Substitutions in an antibody Fv against a Parafrankia HIRAN domain-containing protein

The target is a HIRAN domain-containing protein from Parafrankia: MGRRWPTNAAGQTYGSLSDVDEAGDEPDLYLAQATNGRTGYLNRAECEAATGGTVSTLEEAAAWNRRLADLAAAGETISVPVYAEDGRTVVGRFEFANPAQGRVRPRPQRPPRSE

The starting Fv, with its heavy (H:) and light (L:) chains each numbered sequentially, is: VH: QVQLQQSDAELVKPGASVKISCKASGYTFTSFAIHWAKQKPEQGLEWIGYIFPRYLMIKYNEKFKGKATLTADKSSSTAYMQLNSLTSEDSAVYFCKRDGRDHWGQGTTLTVSS VL: DIQMTQSPASLSVSVGETVTITCRASENIDNGLAWYQQKQGKSPQLLVYAASNLADGVPSRFSGSGSGTQYSLKINSLQSEDFGSYYCQHNSNFPFTFGGGTRLEIK

All structures and binding effects here are computed rather than measured, and may be mistaken.

The first design changes L:asparagine 93 to lysine, and the computed result is weaker binding. In CDR-L3, L:Asn93 rests against target Thr39 and hydrogen-bonds to it. The longer, charged lysine may suit that contact poorly, although the variant cannot be placed reliably. The starting sequence remains the template.

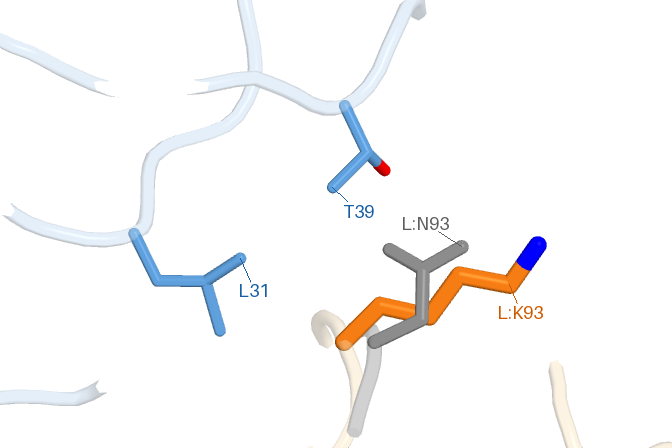
L:asparagine 93 to lysine is shown near target Leu31 and Thr39, with the old side chain gray, the new one orange and target residues blue. Here and below, any dashes link polar atoms that lie close in one sampled model; the text follows the consensus of the predictions, so the two can differ.

For L:phenylalanine 94 to glycine, predicted binding is higher. The ring lay against target Leu31, Ala32 and Gln33, whereas glycine makes no lasting contact and the Fv shifts. H:Tyr55 gains a hydrogen bond to target Tyr30, and H:Leu56 a backbone bond to Ala97. H:Asp99 leaves target Leu17 and trades its bond to the Ser18 backbone for one to the side chain, while H:Lys59 loses its bond to Gln33. Removing the ring perhaps lets the heavy chain settle better. This design becomes the template.

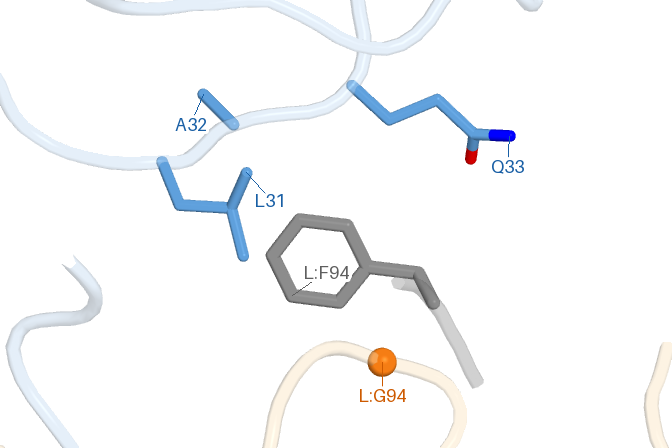
L:phenylalanine 94 to glycine is shown beside target Leu31, Ala32 and Gln33.

With H:phenylalanine 32 to isoleucine and L:asparagine 93 to glycine, the Fv is expected to bind less avidly. In the template, the CDR-H1 ring lies on target Val20 and Glu22, and L:Asn93 on Leu31. Both replacements offer less surface, but the variant's placement is uncertain and neither can be singled out.

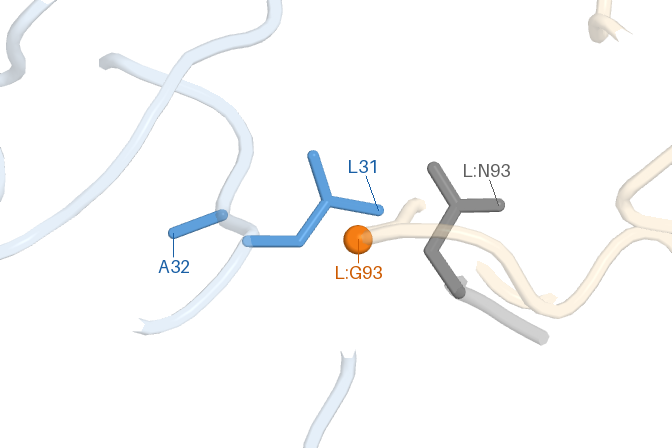
L:asparagine 93 to glycine is shown beside target Leu31 and Ala32.

The variant with H:arginine 54 to valine and H:arginine 98 to serine behaves, in the prediction, as a severely compromised binder. H:Arg54 in CDR-H2 forms a salt bridge with target Glu26, while H:Arg98 has no stable target contact. No dependable complex emerges. Losing positive charge near an acidic surface is a plausible cause, though either substitution could be responsible.

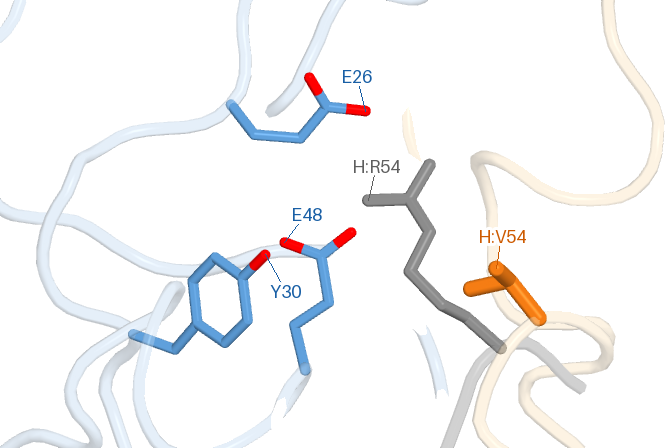
H:arginine 54 to valine is shown with target Glu26, Tyr30 and Glu48.

Much weaker binding is computed for H:arginine 54 to aspartate alone. The binding geometry is again unresolved, but aspartate cannot replace the salt bridge to target Glu26 and would probably be repelled there. Both results at this position suggest a need for positive charge.

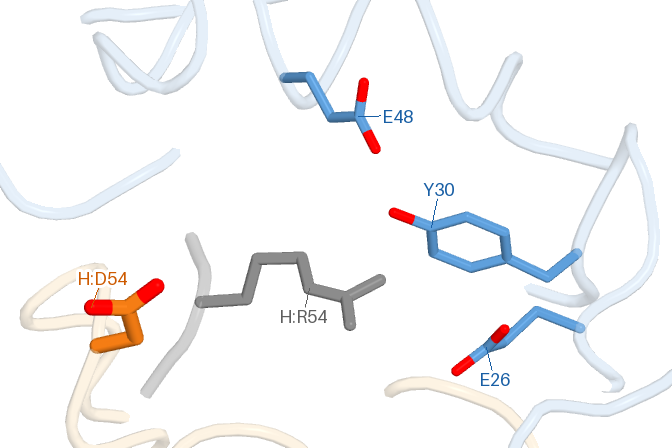
H:arginine 54 to aspartate is shown with target Glu26, Tyr30 and Glu48.

For H:arginine 101 to lysine, modelled binding is lower. This CDR-H3 arginine forms a salt bridge with target Asp21, and lysine holds no persistent contact. Charge alone seems insufficient here, perhaps because arginine reaches farther and its flat guanidinium group pairs well with a carboxylate.

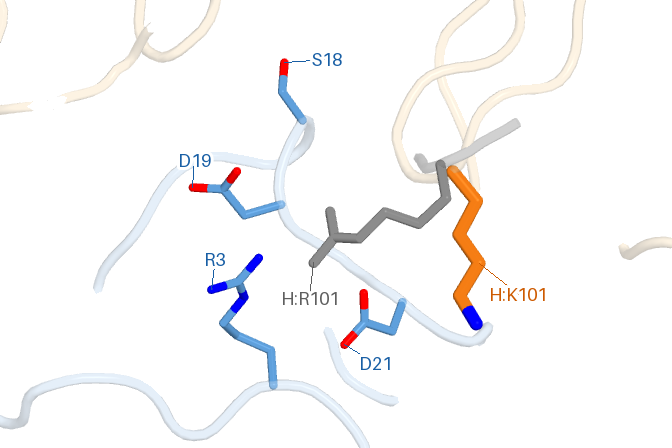
H:arginine 101 to lysine is shown near target Ser18, Asp19 and Asp21.

With H:tyrosine 55 to phenylalanine, the Fv is predicted to bind less avidly. Either ring nestles among target Tyr30, Cys47, Glu48, Thr51 and Phe96, but only tyrosine hydrogen-bonds to Tyr30 and Glu48. The hydroxyl appears to matter, since the design falls short even though H:Arg54 gains a salt bridge to target Glu48 and H:Met57 a contact with Leu42.

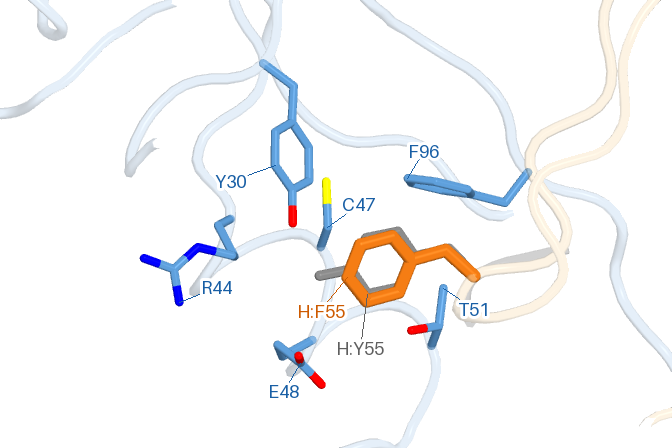
H:tyrosine 55 to phenylalanine is shown among target Tyr30, Cys47, Glu48, Thr51 and Phe96.

The H:tyrosine 55 to tryptophan variant is modelled as roughly equivalent to the template. The indole keeps the ring contacts and a hydrogen bond to target Glu48, losing the bond to Tyr30 but reaching Arg44. H:Arg54 also gains a salt bridge to target Glu48. An aromatic ring with a hydrogen-bond donor seems to serve here, and tyrosine stays.

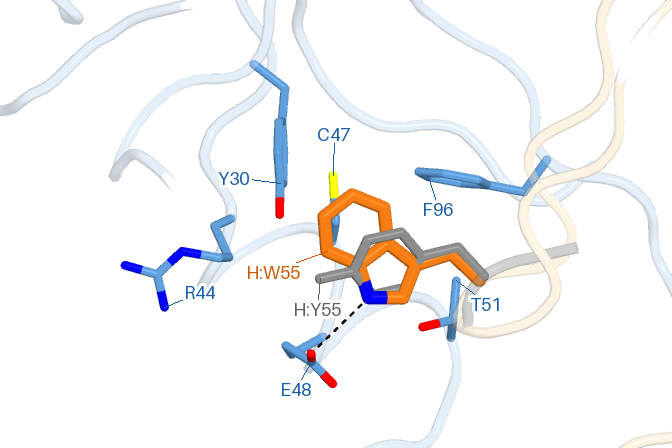
H:tyrosine 55 to tryptophan is shown among target Tyr30, Arg44, Glu48 and Phe96.

Computed binding is far weaker for H:methionine 57 to isoleucine with H:arginine 101 to tyrosine. The flexible methionine lies against target Phe94 and Phe96, where a branched side chain might fit badly, and tyrosine cannot form the salt bridge to Asp21. Without a trustworthy model of the complex, their effects cannot be separated.

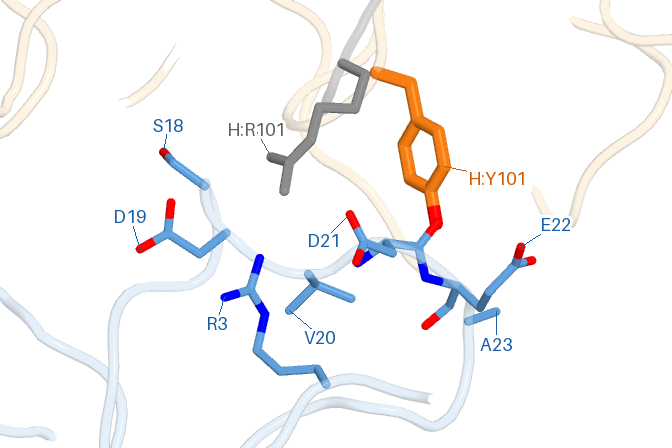
H:arginine 101 to tyrosine, laid onto the template's pose, is shown near target Asp19, Val20 and Asp21.

For H:phenylalanine 52 to tyrosine with L:serine 92 to phenylalanine, predicted binding is higher. Both rings at H:52 rest on target Leu17. At L:92, a backbone hydrogen bond to target Ser16 gives way to a glancing contact with Leu31. H:Thr28 now meets target Ala23, and H:Met57 meets Leu42. The added packing may help, but neither substitution is tested alone. Both pass into the template.

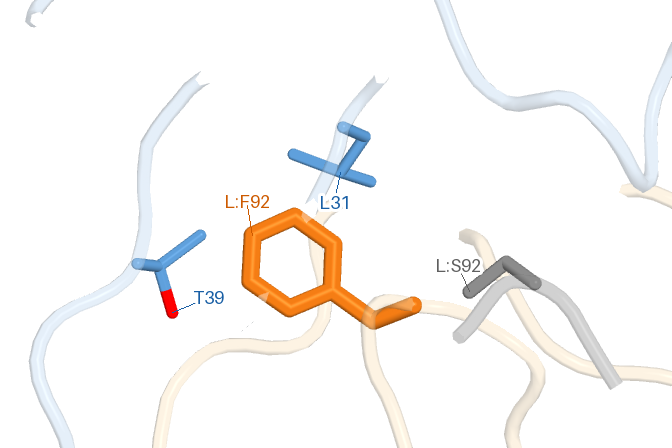
L:serine 92 to phenylalanine is shown beside target Leu31 and Thr39.

With H:leucine 56 to glycine and L:asparagine 93 to isoleucine, the Fv is expected to bind less avidly. Glycine gives up a light contact with target Phe96 and Ala97. Isoleucine spreads across target Leu31, Ala32, Gln33 and Thr39, but lacks the hydrogen bond that asparagine now makes to the Gln33 backbone. H:Phe32 gains target Ala23, while the new H:Thr28 and H:Met57 contacts disappear. The broader hydrophobic contact apparently does not offset the combined losses.

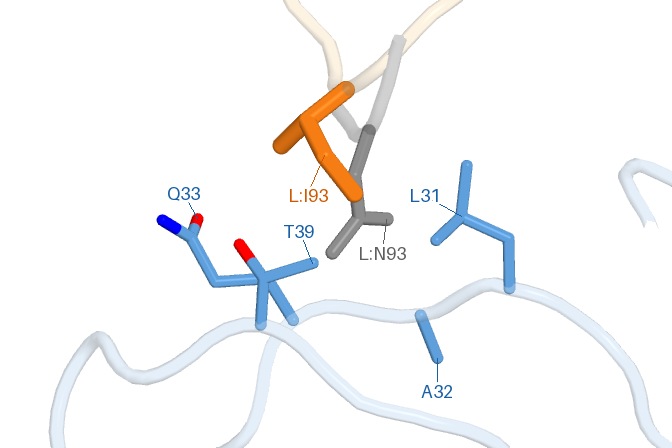
L:asparagine 93 to isoleucine is shown against target Leu31, Ala32, Gln33 and Thr39.

The variant with L:asparagine 93 to glycine and L:glycine 94 to serine is predicted to be a much poorer binder. It removes the side chain that bonds to target Gln33 and adds one where glycine just brushes that residue. Either change might unsettle CDR-L3, but the modelled arrangement is too uncertain to tell.

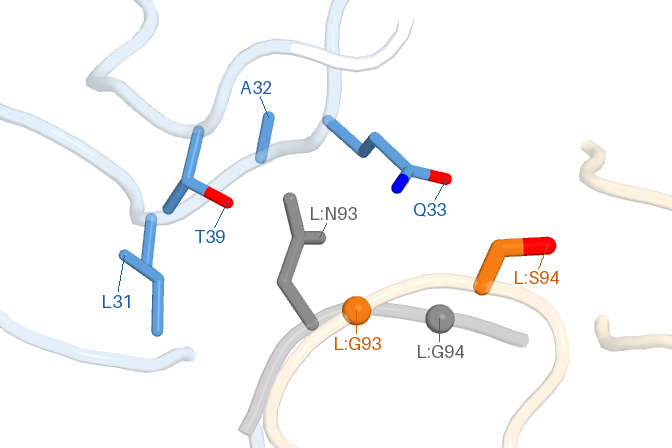
L:asparagine 93 to glycine and L:glycine 94 to serine, laid onto the template's pose, are shown near target Leu31, Gln33 and Thr39.

Computed for H:tyrosine 55 to tryptophan on the current template, binding is essentially unaltered. The indole again keeps the bond to target Glu48, drops the one to Tyr30 and touches Arg44. H:Phe32 replaces H:Thr28 against target Ala23, and H:Met57 leaves Leu42. Tyrosine is retained.

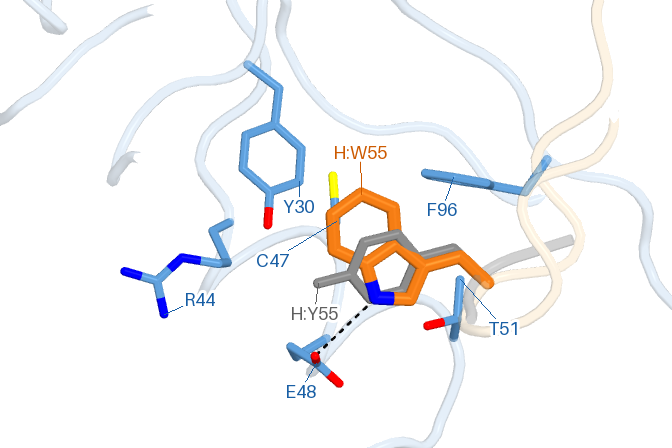
H:tyrosine 55 to tryptophan is shown among target Tyr30, Arg44, Glu48 and Phe96.

For H:tyrosine 52 to arginine with H:aspartate 99 to phenylalanine, predicted binding is far lower. The first puts a charge where a ring covered target Leu17, and the second puts a bulky ring where aspartate hydrogen-bonded to Ser18. Either mismatch could explain the result, and the variant finds no convincing position on the target.

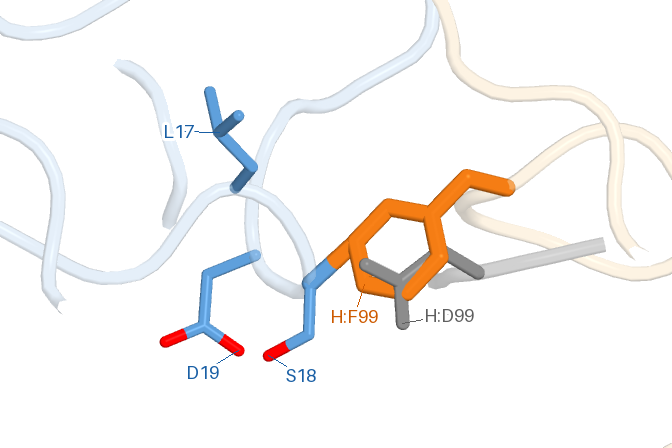
H:aspartate 99 to phenylalanine is shown beside target Leu17, Ser18 and Asp19.

With H:methionine 57 to tyrosine, the Fv is expected to bind much less avidly. Methionine fits against target Leu42, Phe94 and Phe96. The new contacts cannot be established, but this result and the earlier isoleucine design are consistent with a hydrophobic patch that prefers a slender, flexible side chain.

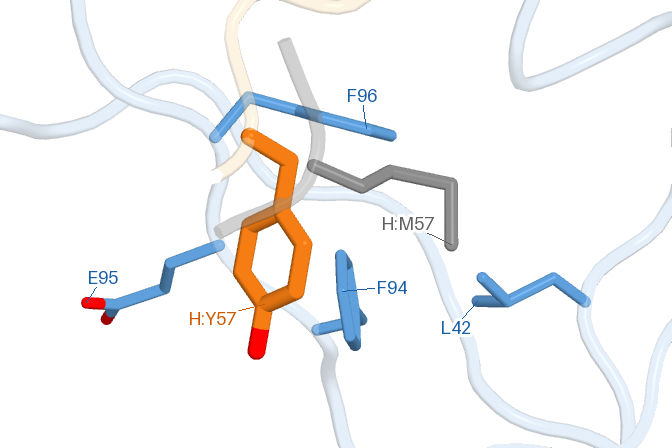
H:methionine 57 to tyrosine is shown with target Leu42, Phe94 and Phe96.

The H:tyrosine 55 to threonine variant is modelled as a badly compromised binder, with no well-defined placement. Threonine has a hydroxyl, but is probably too short to bond with target Tyr30 and Glu48 or to fill the space beside Cys47, Thr51 and Phe96. The larger loss than with phenylalanine suggests that the ring itself matters.

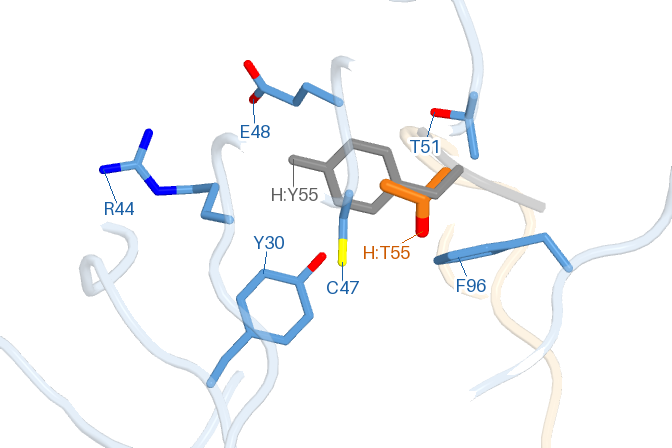
H:tyrosine 55 to threonine is shown among target Tyr30, Cys47, Glu48, Thr51 and Phe96.

Far weaker binding is computed for H:serine 31 to aspartate. This CDR-H1 serine touches target Ala23, in a loop that also carries Asp21, Glu22 and Glu26. Repulsion from these acids is a likely cause, although no reliable structure supports it.

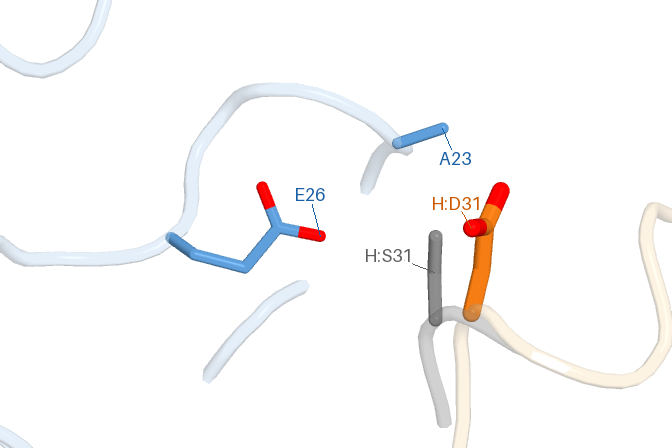
H:serine 31 to aspartate is shown near target Ala23 and Glu26.

For H:serine 31 to histidine, predicted binding is higher. Histidine keeps the contact with target Ala23, H:Phe32 joins it there, and H:Leu56 settles against Ala97. The imidazole may offer the acidic loop more surface without adding negative charge. This substitution is kept.

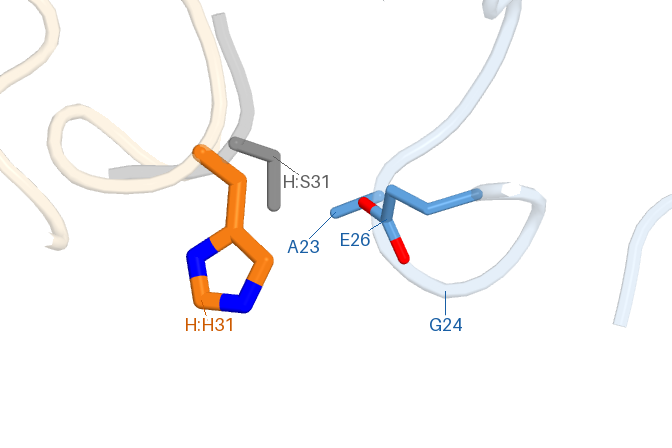
H:serine 31 to histidine is shown near target Ala23, Gly24 and Glu26.

This last design is the best overall, with a confidently modelled interface and predicted binding far stronger than at the start. It carries H:serine 31 to histidine, H:phenylalanine 52 to tyrosine, L:serine 92 to phenylalanine and L:phenylalanine 94 to glycine.

Its sequence is: VH: QVQLQQSDAELVKPGASVKISCKASGYTFTHFAIHWAKQKPEQGLEWIGYIYPRYLMIKYNEKFKGKATLTADKSSSTAYMQLNSLTSEDSAVYFCKRDGRDHWGQGTTLTVSS VL: DIQMTQSPASLSVSVGETVTITCRASENIDNGLAWYQQKQGKSPQLLVYAASNLADGVPSRFSGSGSGTQYSLKINSLQSEDFGSYYCQHNFNGPFTFGGGTRLEIK

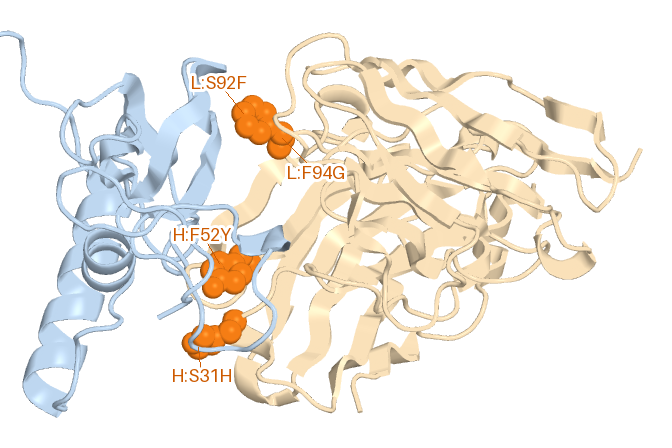
The final complex is shown with the target pale blue, the Fv pale orange and side chains that differ from the start as orange spheres.

The predictions favor a binder anchored by CDR-H2. H:55 needs an aromatic ring with a hydrogen-bond donor, tyrosine or tryptophan, to fit among target Tyr30, Glu48 and Phe96. Flexible H:Met57 suits target Phe94 and Phe96, with H:Leu56 against Ala97 and H:Tyr52 over Leu17. The target's acidic residues call for arginine at H:54, paired with Glu48 in the final model, and at H:101, paired with Asp21. H:His31 and H:Phe32 cover the target loop around Ala23, while H:Asp99 bonds to Ser18.

In CDR-L3, the models favor glycine over phenylalanine at L:94 and retain polar L:Asn93 beside target Gln33 and Thr39. L:Phe92 lies on target Leu31 and Thr39, though its benefit is not separated from that of H:Tyr52. The predictions argue against negative charge at H:31 or H:54, lysine at H:101 or L:93, tyrosine at H:57, and losing either the ring or the hydrogen-bond donor at H:55.